# A nanobody against a DUF2267 protein

The starting design is a 124-residue nanobody (VHH) with no reliably modelled position on its target, a DUF2267 domain-containing protein from Terriglobia. The target sequence may cover just one domain.

Target: MLLLSMNWNDAAEDLLQGILSRTPRPVREETENSLRRIAEAAAEEEGLQRVGVNMVVAAWVKNTPEAVREDLPRQMEQMGLDPEDFDYLLDG

Starting nanobody: QVQLVESGGSLVQPGGSLRLSCAASGRTSGIMIMGWFRQAPGKEREFVAAIRRSSGSTNYADSAKGRFTLSRDNTKNTVYLQMNSLKPDDTAVYYCAAFLDFGDADDEDAYDYWGQGTQVTVSS

Computed backbone of the complex, before any changes:
Amino acid sequence: MLLLSMNWNDAAEDLLQGILSRTPRPVREETENSLRRIAEAAAEEEGLQRVGVNMVVAAWVKNTPEAVREDLPRQMEQMGLDPEDFDYLLDG
Amino acid sequence: QVQLVESGGSLVQPGGSLRLSCAASGRTSGIMIMGWFRQAPGKEREFVAAIRRSSGSTNYADSAKGRFTLSRDNTKNTVYLQMNSLKPDDTAVYYCAAFLDFGDADDEDAYDYWGQGTQVTVSS
Repeated sequence: MLLLSMNWNDAAEDLLQGILSRTPRPVREETENSLRRIAEAAAEEEGLQRVGVNMVVAAWVKNTPEAVREDLPRQMEQMGLDPEDFDYLLDG
Repeated sequence: QVQLVESGGSLVQPGGSLRLSCAASGRTSGIMIMGWFRQAPGKEREFVAAIRRSSGSTNYADSAKGRFTLSRDNTKNTVYLQMNSLKPDDTAVYYCAAFLDFGDADDEDAYDYWGQGTQVTVSS
């Protein structure tokens, strides 16, 4: 049977793996499951058949405790992202 | 789910100017890039210009550089394509498109949502 789950763009998958490589091993599996679930739900809500980078970033922000979100722009830069592209997520 | 509505297409003389608008509505917060493409009769759709949502950085096809300017108004989720020094070769249906990811802004297959198009005709 063809898998009917969400397709992930290569860039989205690369970003997820980058986030996970910086995630402590004891929580890495749980973090992956959470980020994939949140990102796929966002894509499904939009009626899309794929998960993109913006949905992974949205999941990343949502999964990051509010107390430490101010470090996210620096982390985004380290991963080759432009934090200004995600102001709509960070200012909220 | 995003809806895109283009406007501003018209008949114009060579050397004239037009300003196209594309208004986005619905769930627009995830749009990372807004782009313009065009399709002349009997030709494949081609990239014209794209603009990054937050930074306002633009990318132009060679045929548009120096003549077209793409800008945005985030308060209305609207992008504008100012087209100057129009030529008969610019005659086409112009399409607005929204890209909810990163990648090559000139790759039409990457764009998730498309408008219905607005006709631009440049003729003496």

All structures and effects on binding here come from computation, not experiment. Residues are numbered sequentially along each chain, without an antibody numbering scheme, and belong to the nanobody unless marked as the target's. Each trial is compared with the parent, the best design so far.

## The three binding loops

What do you predict for target engagement with R27H in CDR1 and S55D in CDR2? Probably weaker engagement. The swaps remove a long, positive side chain and add a negative one. Neither design settles on the target, so no contact explains the drop, and the start remains the parent.

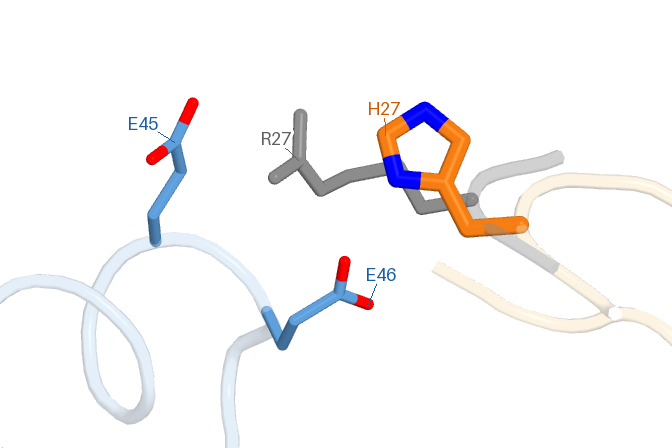
R27H is shown near target E45 and E46, with the old side chain gray, the new one orange and target residues blue. These views use one predicted model apiece and draw its polar contacts as dashes; the text counts only contacts that most of the models share.

How do R27N and M32W, both in CDR1, affect the favourability of binding? It is predicted to go down. Arginine gives way to a short, neutral amide and flexible methionine to a bulky ring. With the placement still uncertain, neither swap can be singled out.

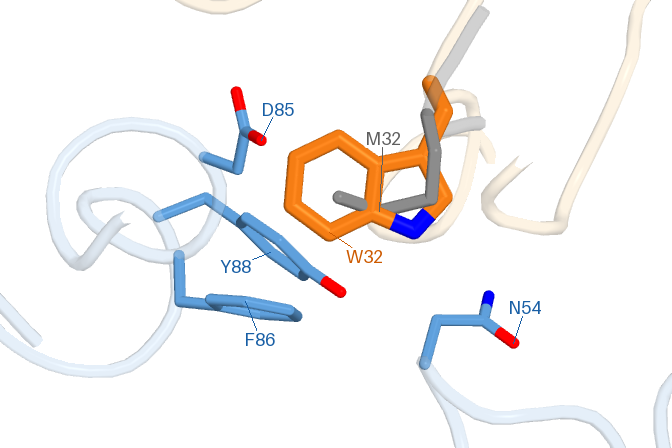
M32W is shown with target N54, D85, F86 and Y88.

Does the variant with G30E in CDR1 and F99I in CDR3 retain less affinity than the parent? Yes, it is predicted to retain less. One swap adds charge where there was no side chain, and the other replaces a ring with a branched hydrocarbon. There are no dependable contacts to explain the result.

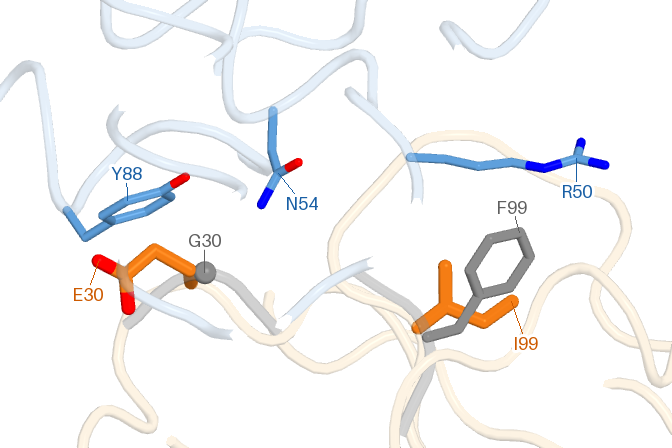
G30E and F99I are shown with target R50, N54 and Y88.

Does the nanobody bind better with S55D in CDR2 and D112S in CDR3? No, worse, by prediction. In effect, a negative charge moves between loops, and the binding site stays unresolved. S55D has now appeared in two weaker variants, though never alone.

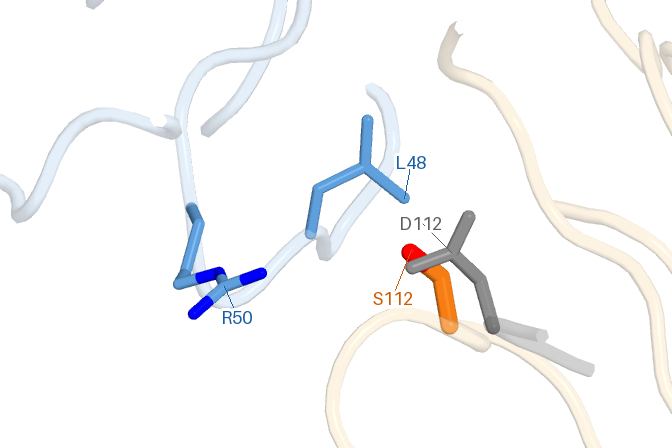
D112S is shown with target L48 and R50.

What consequence would you expect from S29A in CDR1 and R53L in CDR2? Probably little change in engagement. Removing a hydroxyl and a positive charge leaves the nanobody without a clear position, so this says little about either residue's role in a formed interface. The parent stays.

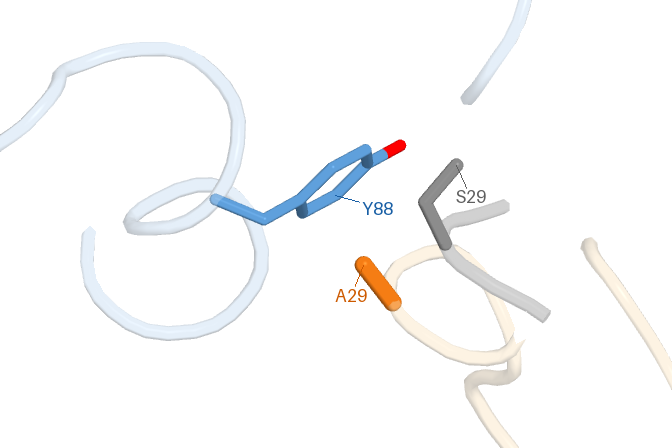
S29A is shown beside target Y88.

## CDR1 and CDR3

What happens to the favourability of binding with G30M in CDR1 and F102I in CDR3? It is predicted to go up, and this variant becomes the parent. The nanobody now takes a defined position, with M30 resting against target E46 and Y88, and I102 against target V53 and D85, all in helices.

Methionine offers a flexible, nonpolar surface that glycine lacks, and isoleucine may fit beside the target's valine more easily than a phenyl ring. Either swap, or both, could account for the gain.

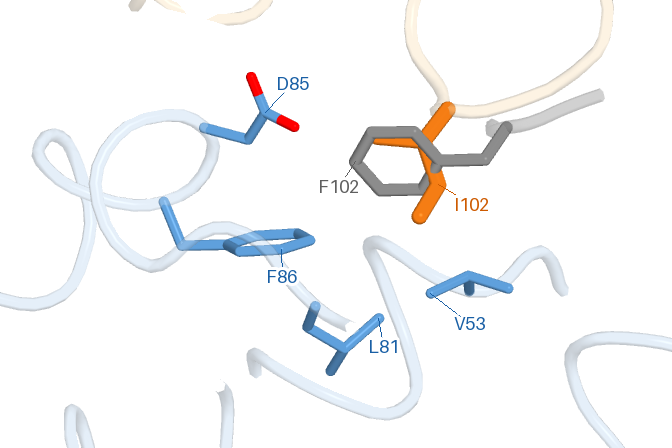
F102I is shown with target V53, L81, D85 and F86.

Does M32Y in CDR1 leave less affinity than the parent has? Yes, much less is predicted. M32 lies against target D85, F86 and Y88, whereas the tyrosine variant loses its defined position. In this parent, a rigid ring may be hard to accommodate where methionine can bend.

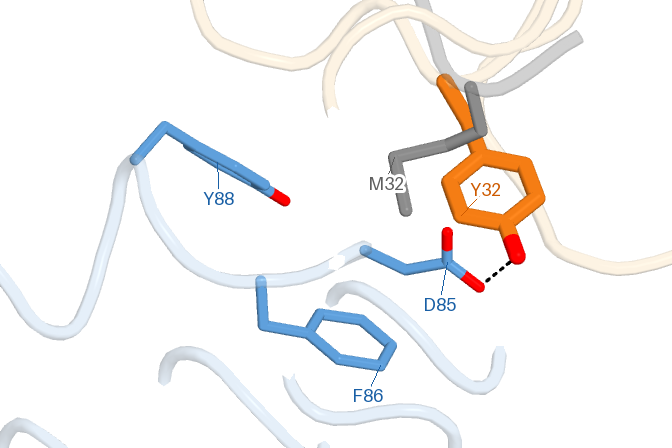
M32Y is shown with target D85, F86 and Y88.

Is binding better with S29I and M30H in CDR1? No, it is modelled as far worse. S29 only grazes target Y88, while M30 lies against both that ring and target E46. After the swaps, no placement is dependable. Shorter, more polar histidine may be a poor substitute for methionine, but the added bulk at 29 could also matter.

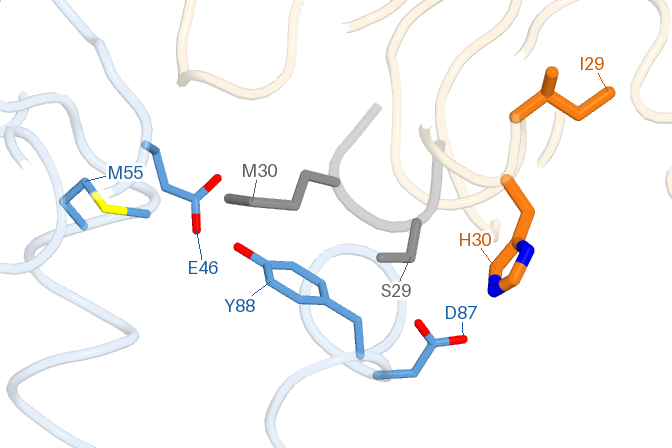
M30H and S29I are laid onto the parent's pose, with target E46, M55, D87 and Y88.

What do you predict for engagement with D101S in CDR3? Probably much weaker engagement. D101 nestles against target G52, V53 and N54, where a loop enters a helix, and hydrogen-bonds to the backbone of the latter two. With serine, the docking becomes uncertain.

Backbone NH groups at the start of a helix are good partners for a carboxylate. Serine probably lacks the reach and charge to serve them as well.

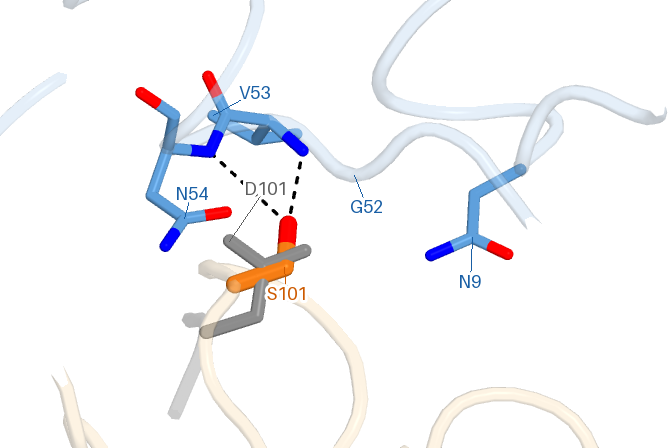
D101S is shown with target N9, G52, V53 and N54.

How is the favourability of binding affected by M32N in CDR1 with D101T in CDR3? It is predicted to fall steeply, and the nanobody no longer holds a clear position. Asparagine offers less nonpolar surface than M32 presents to target D85, F86 and Y88. Threonine, like serine, lacks the carboxylate that meets the backbone of target V53 and N54. Either loss might be enough.

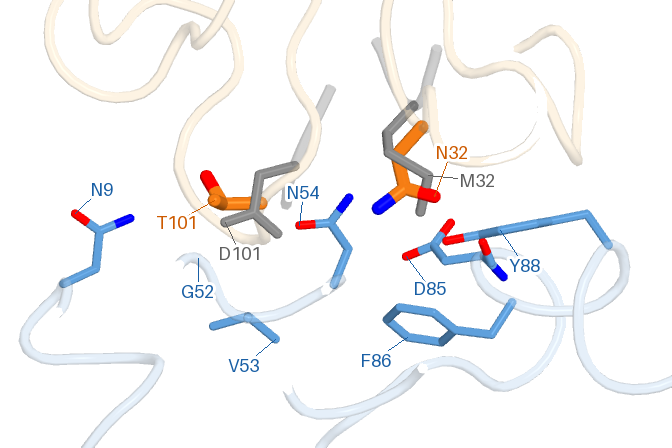
D101T and M32N are shown with target N9, G52, V53, N54, D85, F86 and Y88.

Does the L100R variant, altered in CDR3, retain less affinity? Yes, far less is expected. L100 hydrogen-bonds through its own backbone to target N54, and the arginine variant has no settled placement. Arginine has the same backbone, so that bond alone does not explain the loss. The long, charged side chain may disturb the loop next to D101.

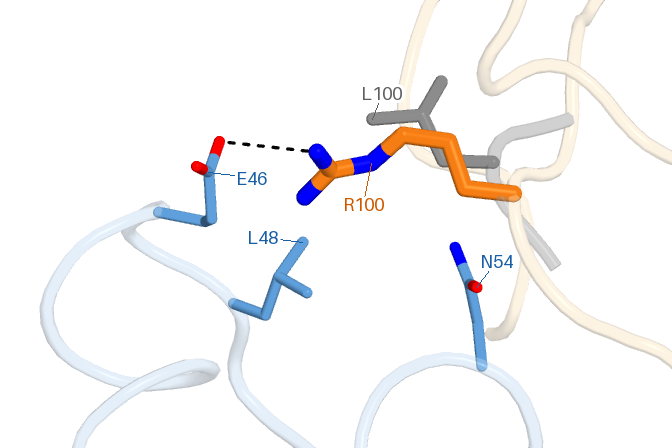
L100R is shown with target E46, L48 and N54.

Does the nanobody bind better with F99L in CDR3? Yes, far better by prediction, and this becomes the parent. Neither phenylalanine nor leucine makes a lasting contact with the target, so direct contacts do not explain the gain. The smaller side chain may help CDR3 sit favourably against the rest of the nanobody.

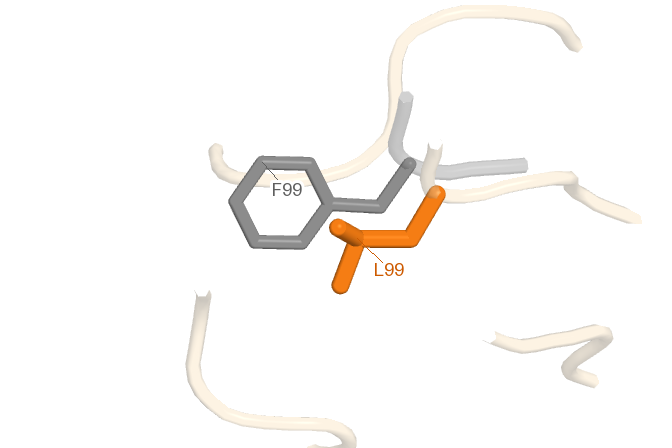
F99L is shown with no target residue close enough to be drawn.

What would you expect S29T in CDR1 to do to engagement? Probably very little. Serine and threonine both just brush target Y88, so the extra methyl group seems to add nothing useful. S29 stays in the parent.

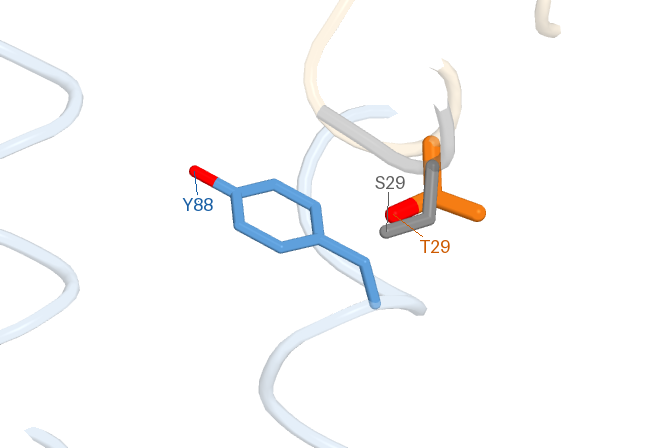
S29T is shown beside target Y88.

How does the favourability of binding respond to D101G and Y113S in CDR3? It is predicted to drop sharply, and the placement becomes unreliable. Glycine has no side chain to reproduce the fit of D101 against target G52, V53 and N54, or its hydrogen bonds. Y113 makes only glancing contact with target E46. Given the D101S result, losing aspartate is the likelier cause, though Y113S may contribute.

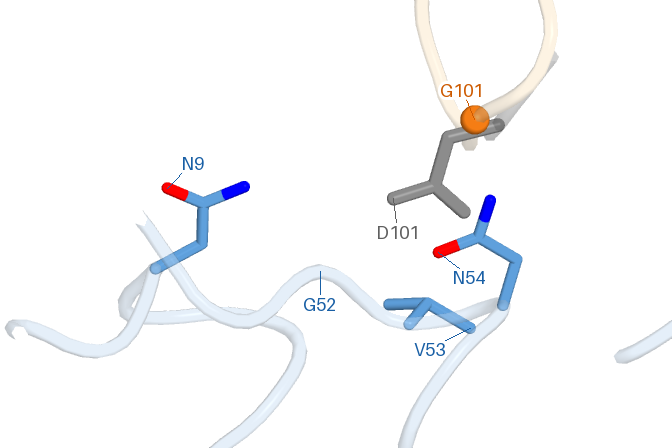
D101G is laid onto the parent's pose, with target N9, G52, V53 and N54.

## The loops facing target residues 84 to 88

Does S54N in CDR2 leave less affinity than the parent has? Yes, less is predicted, so serine stays. S54 sits against target E84 and hydrogen-bonds to target D85. Asparagine instead bonds to the backbone of target E84, and I102 loses its contact with target V53. A small hydroxyl seems to suit this acidic spot, while the larger amide may shift the nanobody enough to loosen CDR3.

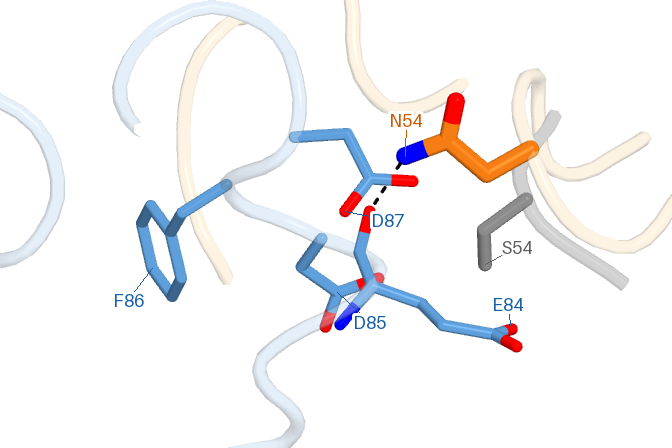
S54N is shown with target E84, D85, F86 and D87.

Is binding better with S29E and M32Y in CDR1? Yes, it is modelled as far better, and both swaps enter the parent. Where S29 skims target Y88, the longer E29 rests against it. M32 touches target D85 and F86 in the outgoing parent, and Y32 keeps only the D85 contact. Elsewhere, R52 gains a salt bridge to target D82, and S54 and I102 both close in on target D85.

The gain may come from a snugger fit across all three loops. M32Y was strongly unfavourable earlier, but now has both E29 and L99 for company. Its effect appears to depend on context, and neither new swap can take sole credit.

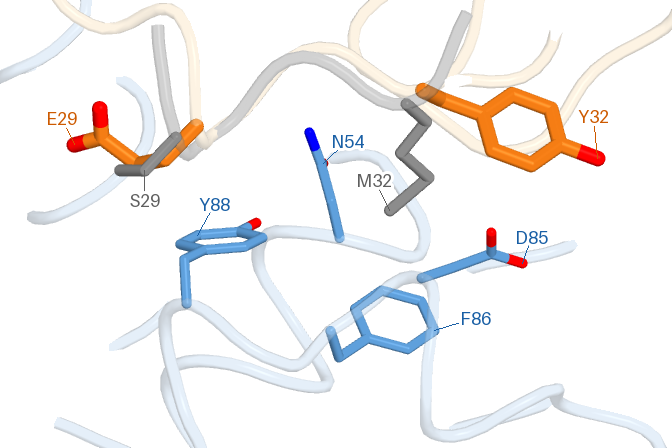
M32Y and S29E are shown with target N54, D85, F86 and Y88.

What do you predict for engagement with E29L and Y32R in CDR1? Probably much weaker engagement, so the parent stays. L29 still lies against target Y88 and R32 against target D85, and R27 gains contact with target E46. However, R53 loses its hydrogen bond to the backbone of target D85, and S54 and I102 no longer press against that residue.

Arginine might seem a natural partner for aspartate, yet R32 forms no salt bridge. The pair of swaps probably disturbs the fit of the neighbouring loops.

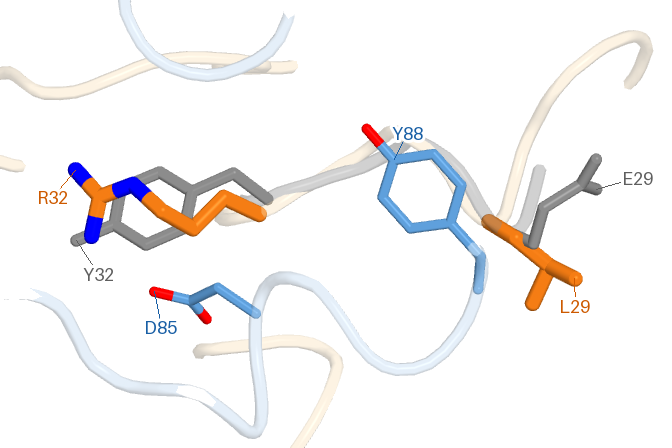
Y32R and E29L are shown with target D85 and Y88.

## What this target wants

The best design carries S29E, G30M, M32Y, F99L and F102I. It has a confidently modelled interface and is predicted to bind far better than the start.

Final nanobody: QVQLVESGGSLVQPGGSLRLSCAASGRTEMIYIMGWFRQAPGKEREFVAAIRRSSGSTNYADSAKGRFTLSRDNTKNTVYLQMNSLKPDDTAVYYCAALLDIGDADDEDAYDYWGQGTQVTVSS

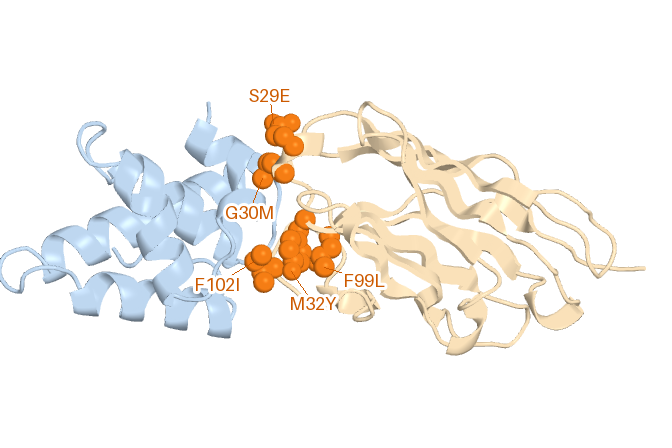
The final complex is shown with the target pale blue, the nanobody pale orange and side chains that differ from the start as orange spheres.

The predictions favor aspartate at 101 to hydrogen-bond with the backbone of target V53 and N54. Around it, they favor nonpolar side chains: L100, I102 against target V53, D85 and F86, and L99, which appears to act indirectly. In CDR1, they favor flexible M30 against target E46 and Y88, with E29 and Y32 as a pair against target Y88 and D85, respectively.

The target's acidic stretch is met by positive charges and a small hydroxyl. R52 forms salt bridges with target D82 and D85, R53 forms one with target D87, and S54 hydrogen-bonds to target D85. Nearer the other edge, R27 pairs with target E46, Q1 and Y113 bond to that residue's backbone, and D112 touches target L48. Of these positions, only 54 is tested alone.

The predictions argue against replacing D101, putting arginine at 100, enlarging S54 to asparagine, or combining L29 with R32. They also caution against adopting Y32 without the E29 and L99 that accompany it here.